Substitutions in a nanobody designed against an ATP synthase epsilon chain

The target was the ATP synthase epsilon chain from Acidobacteriota.

Target sequence: MNALKLEILTPEKAVLNEEVMQVELQGEYGRLGILPEHTSLIAKLDFGILEYTKADKEIKKILCGKGVLEINNNHMMVLVDSAEDPENIDVNRAEEAKKRAEERLKSKDSKIDTYRAELALKRAIQRIQFSKRK

Starting nanobody, numbered sequentially along the chain: EVQLVESGGGLVQAGGSLRLSCAASGFTVSTNILTWYRQAPGKEREWVAAITRSGYIMYADSVKGRFTISRDNSKNTVYLQMNSLKPEDTAVYYCNVWRLRSGGPAEQYWGQGTQVTVSS

Predicted structure:
Amino acid sequence: MNALKLEILTPEKAVLNEEVMQVELQGEYGRLGILPEHTSLIAKLDFGILEYTKADKEIKKILCGKGVLEINNNHMMVLVDSAEDPENIDVNRAEEAKKRAEERLKSKDSKIDTYRAELALKRAIQRIQFSKRK
Amino acid sequence: EVQLVESGGGLVQAGGSLRLSCAASGFTVSTNILTWYRQAPGKEREWVAAITRSGYIMYADSVKGRFTISRDNSKNTVYLQMNSLKPEDTAVYYCNVWRLRSGGPAEQYWGQGTQVTVSS
């Protein structure tokens, strides 16, 4: 039966490389559903849950950060800045990361990388919000 | 080492054109995914245009029809041709790559950025 090659990569590691039946994930403008033999696509990914369905119909979930999706020749490549088991979110660490990012953004030091600080803040807030909705 | 060097920014009047260049070293542009982003003061960095390894191209809706991404593999350079510029296009433009390697992580790199200012 048709399967889709799903590869998930972060800057820290190769997270997944499996054949799957279906993927649903968070695009910039809403949820994206990908089935085997999807046409070529590149899309911006937002922070959210990636769900994939294995051949035995088991559904797996990964909390993914922002990144890029590329589909070509039945190969779906998910390039994201983070990927973690949604059951392992540490709320206290997320609250501390939020505080650190807020302090960096309040700084008037021109050497602060505001892009990284803003990204860290958004990730922390989303992790806190996701843990509250479970 | 991996480097991305943007150039071609400047001051231009509305309706004008600029061509940005992103010269890459330490990797091959045709075997990686390259993206132009931009960031206006006080705003989030936003995706502008991307070109995949196979040459598939996608644009943000706000620039579609006005901007053109291309690459020259012999010069290992990606370009952004910006036509019909508007004041809202004013931003620092960044080149970004997801460097792909077999069996390992995908590394992300950013250039230093080039300023584009569009006066009304």
């Amino acid at each position: 039966m048709n399967a889709l090659k799903l590869e998930i990569l972060t800057p820290e590691k190769a997270v997944l490389n499996e054949e799957v039946m279906q993927v649903e994930l968070q695009g910039e403008y809403g949820r994206l559903g990908i089935l085997p033999e999807h046409t070529s696509l590149i899309a911006k990914l937002d922070f959210g849950i990636l769900e994939y369905t294995k051949a035995d119909k088991e559904i797996k979930k990964i909390l993914c950060g922002k990144g890029v999706l590329e589909i070509n020749n039945n190969h779906m490549m998910v390039l994201v800045d983070s990927a973690e088991d949604p059951e392992n979110i540490d709320v206290n660490r997320a609250e501390e990361a939020k505080k650190r990012a807020e302090e960096r953004l309040k700084s008037k030091d021109s050497k602060i990388d505001t892009y990284r600080a803003e990204l860290a803040l958004k990730r922390a807030i989303q992790r806190i919000q996701f843990s509250k909705r479970k | 080492e991996v480097q991305l060097v943007e150039s071609g920014g400047g001051l231009v009047q509305a309706g004008g054109s600029l061509r940005l260049s992103c010269a890459a070293s330490g990797f091959t542009v045709s075997t990686n995914i390259l993206t132009w982003y931009r960031q206006a003061p006080g705003k989030e960095r936003e995706w502008v245009a991307a070109i995949t390894r196979s040459g598939y191209i996608m644009y943000a809706d706000s620039v579609k029809g006005r901007f053109t991404i291309s690459r020259d593999n012999s010069k290992n350079t990606v370009y952004l041709q910006m036509n019909s510029l508007k004041p809202e296009d004013t931003a620092v433009y960044y080149c970004n790559v997801w460097r792909l390697r077999s069996g390992g992580p995908a590394e992300q790199y950013w250039g230093q950025g080039t300023q584009v200012t569009v006066s009304s």

All structures and effects on binding described here were predicted computationally, and none was measured.

With R53F/Y56F/P105N, the first trial, the nanobody's predicted hold on the target loosened. In the starting design, CDR2's R53 formed a salt bridge with target E70, its neighbor Y56 lay against target S40, L41 and I42, and CDR3's P105 rested on the target's P11–K13 turn. The variant could not be placed confidently. Losing the charge, the hydroxyl or the proline's rigidity could each have contributed.

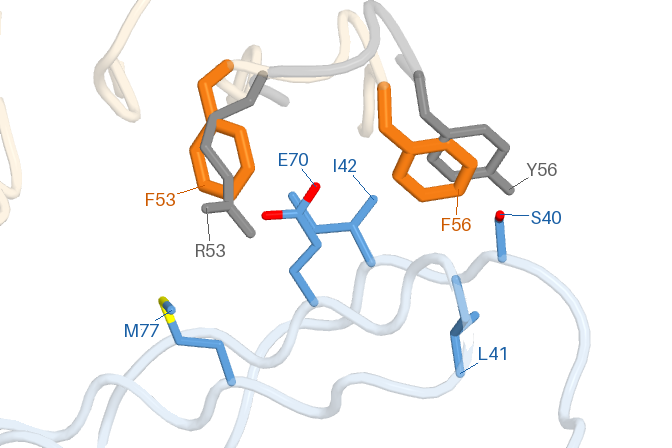
Y56F and R53F near target S40, L41, I42 and E70, with old side chains gray, new ones orange and target residues blue. Throughout, dashed lines are the polar contacts of just the one model drawn; the description keeps to bonds found in a majority of the models.

The Y56N/G103L/P105I variant showed poorer predicted binding. It removed the aromatic ring from the target's S40–I42 stretch and replaced both the proline and G103, which only grazed target A14. Glycine and proline strongly influence backbone shape, so CDR3 may have been disturbed, but no reliable pose emerged to show it.

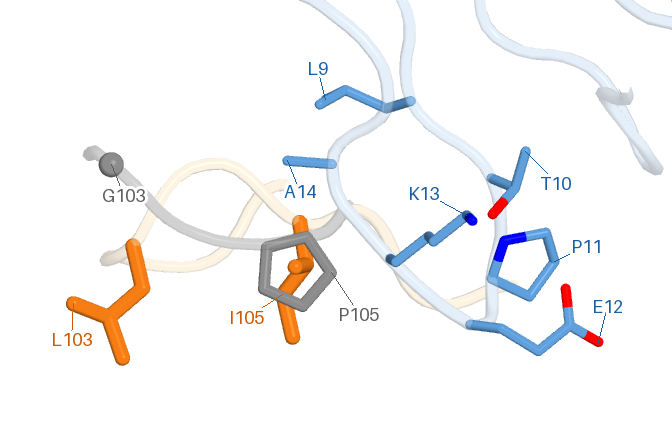
P105I and G103L beside target residues L9 to A14.

T52M/P105M/A106W brought a loss of predicted affinity. CDR2's T52 had packed against target I42 and E70, while CDR3's A106 touched target L9 and made a backbone-to-backbone hydrogen bond with T10. All the replacements were larger, which suggests crowding, though the variant's position on the target was uncertain.

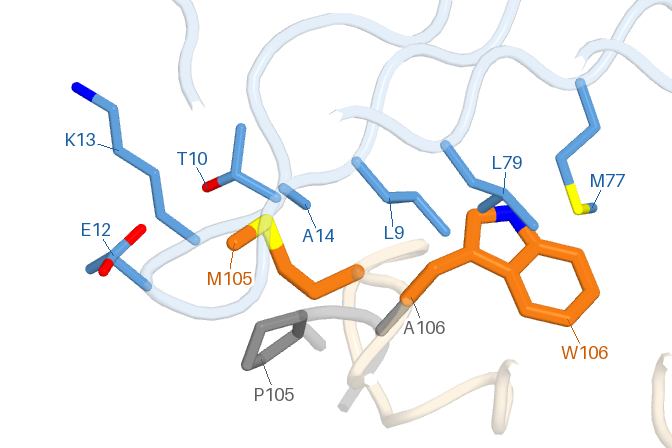
A106W and P105M laid onto the earlier design's pose, near target L9, T10, E12 and K13.

The W98D variant was predicted to bind much less tightly than the incumbent, still the starting design, and had no convincing pose. CDR3's W98 had covered target P11, L79 and V80. Aspartate is too small to cover that nonpolar patch, and burying its charge there would probably be costly.

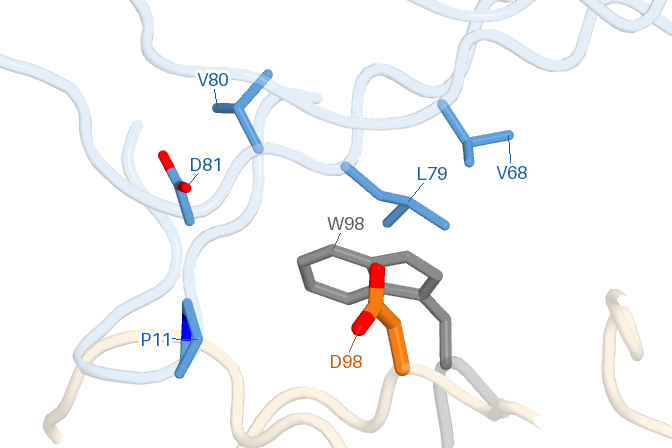
W98D laid onto the earlier design's pose, with target P11, V68, L79, V80 and D81.

R53Y probably impaired binding, judging by the prediction, and left the pose unresolved. Tyrosine can donate a hydrogen bond but cannot replace arginine's charge opposite target E70. Since this substitution came alone, it was direct evidence that the arginine mattered.

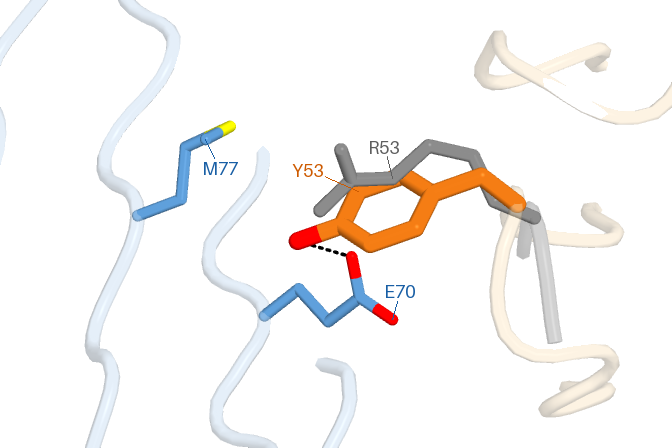
R53Y beside target E70 and M77.

R53K/Y56S/P105D was predicted to be unfavorable. Lysine kept a positive charge for target E70, though with shorter reach, while serine gave up the ring against target S40–I42 and aspartate brought an acid near target E12. With these changes combined and no dependable pose, whether lysine alone could serve remained open.

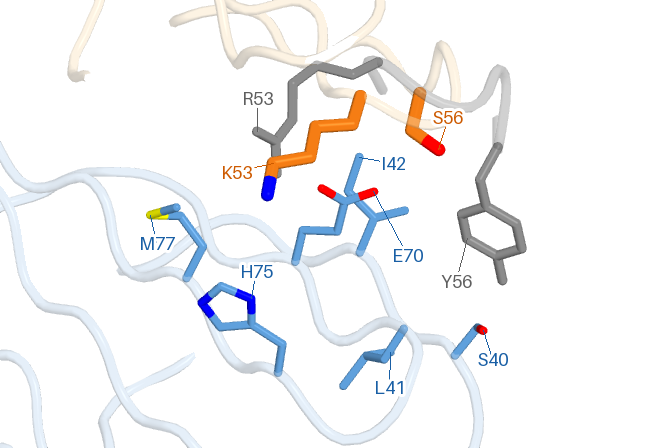
Y56S and R53K with target S40, L41, I42, E70 and M77.

With I33V/T35E/S102P, the predicted hold tightened, and this variant became the incumbent. In CDR1, I33 had packed against target E70, whereas V33 met L79, a more natural partner for an aliphatic side chain. T35 had made no consistent contact, but E35 reached target K44 and formed a salt bridge. CDR3 position 102 had no lasting contact as either serine or proline.

Elsewhere, the nanobody's Y37 gained a hydrogen bond to target K44, and its T52 and S54 gained hydrogen bonds to target E70, while its W47 and Y56 lost their packing on target A43 and L41, respectively. The new charge pair was an attractive explanation, but no variant separated it from the other substitutions.

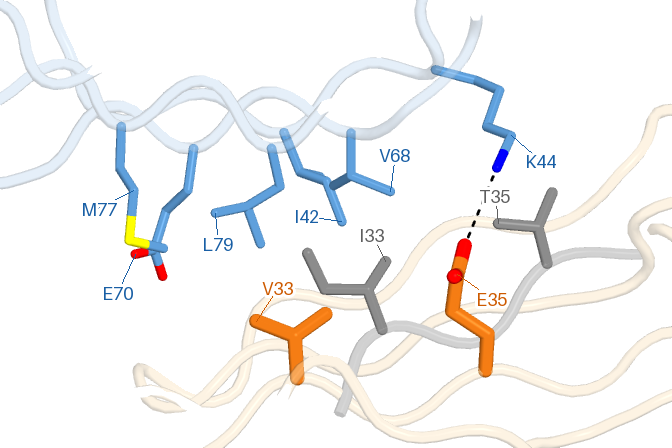
I33V and T35E with target I42, K44, V68, E70 and L79.

The E35Q/R53E/A106L variant showed far poorer predicted binding and could not be positioned reliably. It neutralized the partner of target K44 and put an acid opposite target E70, where R53 had formed its salt bridge and also leaned on M77. It also enlarged the alanine beside target L9 and T10. Any of these could have been damaging.

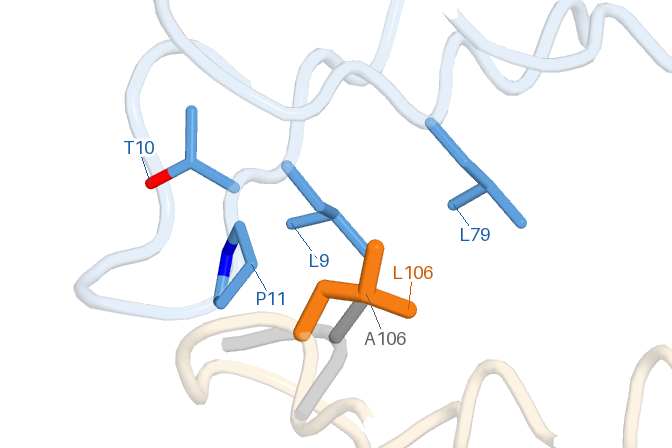
A106L laid onto the earlier design's pose, near target L9, T10, P11 and L79.

V33M/E35D/A50W gave a large loss of predicted affinity. Methionine lengthened the side chain against target L79, aspartate shortened the reach toward target K44, and tryptophan replaced a CDR2 alanine that just brushed target I42. Crowding and a stretched salt bridge were both plausible, but there was no trustworthy pose to distinguish them.

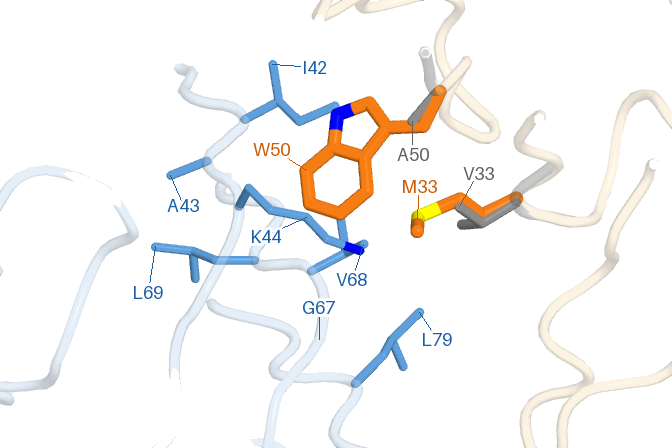
A50W and V33M laid onto the earlier design's pose, with target I42, K44, V68 and L79.

The complex with the A106Y variant was predicted to be much weaker than the incumbent's, and its arrangement was uncertain. Alanine had sat against target L9 with its backbone bonded to T10. Such pairing needs the chains close together, and a bulky side chain probably prevented that, consistent with the earlier variants carrying tryptophan or leucine here.

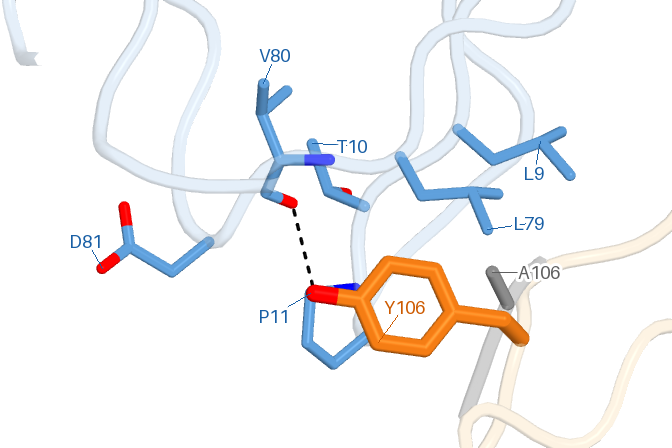
A106Y near target L9, T10, P11 and L79.

W98L probably impaired binding severely, according to the model, which found no confident placement. Leucine preserved the nonpolar character facing target P11, L79 and V80, yet that was not enough. Taken with W98D, this suggested that the patch needed the broad, flat surface of the indole ring.

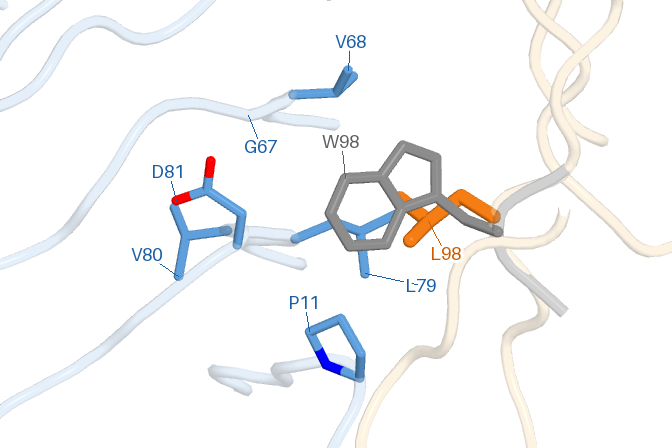
W98L laid onto the earlier design's pose, with target P11, G67, V68, L79 and V80.

V33P/S54E/P105E was predicted to be strongly unfavorable. V33 had touched target L79, CDR2's S54 had hydrogen-bonded to target E70 and N72, and P105 had lain on target P11–K13. The glutamates may have been repelled by target E70 and E12, and proline may have distorted CDR1. The pose was too uncertain to tell.

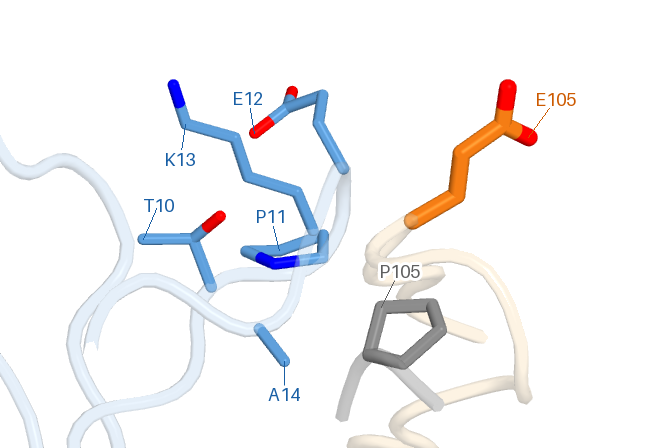
P105E laid onto the earlier design's pose, beside target residues T10 to A14.

With T52A, the predicted hold tightened greatly, and this variant became the incumbent, retaining I33V/T35E/S102P. Alanine still packed against target I42 and E70 but gave up threonine's hydrogen bond to E70. The nanobody also lost the hydrogen bonds from S54 to target E70 and N72 and from Y56 to target S40. In exchange, its Y56 returned to target L41, its M58 reached target Y29, and its framework E44 recovered a salt bridge with target K122.

A smaller side chain may have let CDR2 settle more comfortably, which would also fit the poorer result of the variant containing T52M. The lost hydrogen bonds were evidently dispensable in the model.

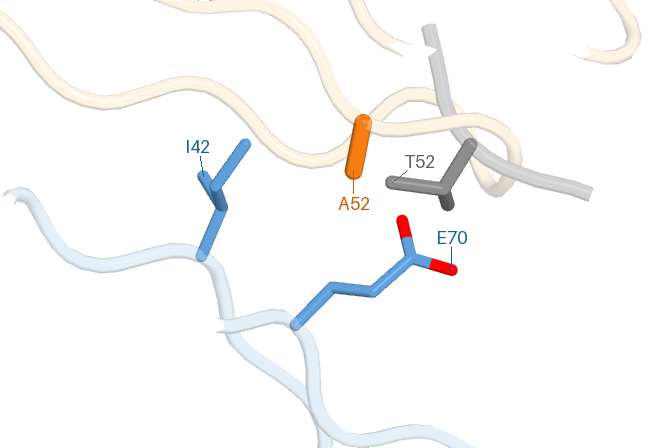
T52A beside target I42 and E70.

The Y56F/L100Y/E107Q variant showed poorer predicted binding. F56 kept tyrosine's contacts with target S40 and L41. In CDR3, Y100 retained leucine's packing on target M77 and L79, extended to L9 and hydrogen-bonded to E70, while Q107 settled against target P11, which glutamate had only skimmed. The backbone of the nanobody's G103 also bonded to target E7.

However, the nanobody's V33, E35 and R53 lost their packing on target L79, V68 and M77, respectively. The larger ring at position 100 may have displaced these neighbors, although its effect was not isolated.

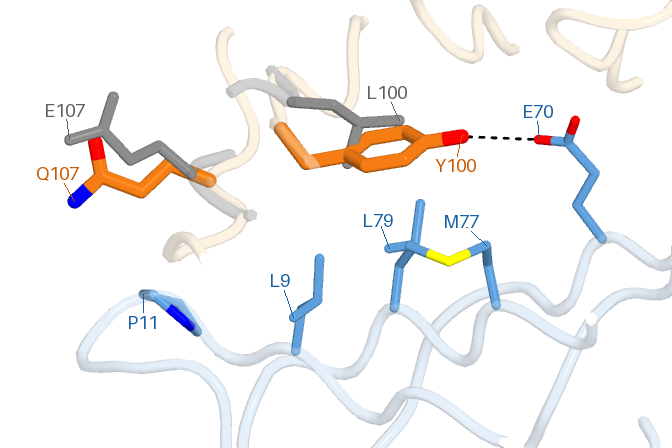
L100Y and E107Q with target L9, P11, E70, M77 and L79.

T31S left predicted affinity about level, and the incumbent was kept. Neither threonine nor serine at this CDR1 position made sustained contact with the target, so removing a methyl group presumably had little to disturb.

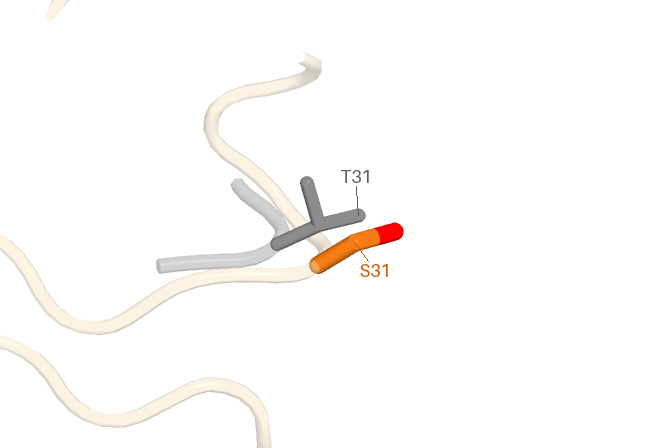
T31S, with no target residue close enough to be drawn.

The best design overall was I33V/T35E/T52A/S102P. It was predicted to bind far better than the starting nanobody, with moderate confidence in the modelled interface.

Final sequence: EVQLVESGGGLVQAGGSLRLSCAASGFTVSTNVLEWYRQAPGKEREWVAAIARSGYIMYADSVKGRFTISRDNSKNTVYLQMNSLKPEDTAVYYCNVWRLRPGGPAEQYWGQGTQVTVSS

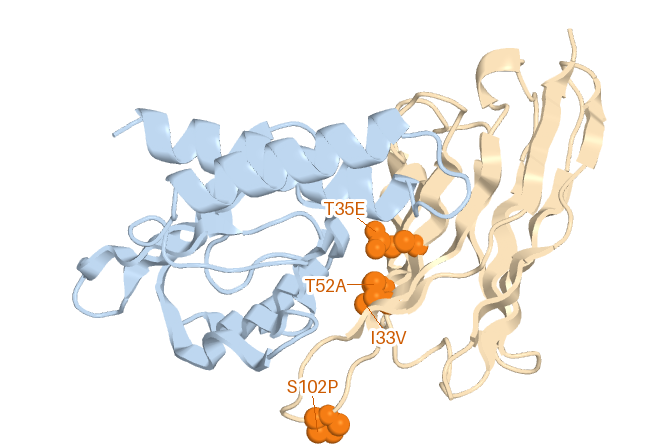
The final complex, with the target pale blue, the nanobody pale orange and side chains that differ from the start shown as orange spheres.

Against this target, the predictions favored covering the nonpolar face of the strands and pairing the charges around it. Single substitutions gave the firmest support to the binder's tryptophan at 98 over target P11, V68, L79 and V80, arginine at 53 opposite target E70, and small side chains at 52, against target I42, and at 106, where the backbone paired with target T10.

Combined substitutions gave weaker support to the binder's glutamate at 35 facing target K44, compact aliphatic residues at 33 and 100 around target L79, an aromatic ring at 56 against target S40 and L41, and proline at 105 on the target's P11–K13 turn. Framework contacts with the target's helical Y115 and K122 were modelled but never tested by substitution. The predictions argued against shrinking W98, adding bulk at 106 or removing the charge at 53, and, less directly, against placing acids near target E70 or E12. They also cautioned against preserving hydrogen bonds at the expense of fit.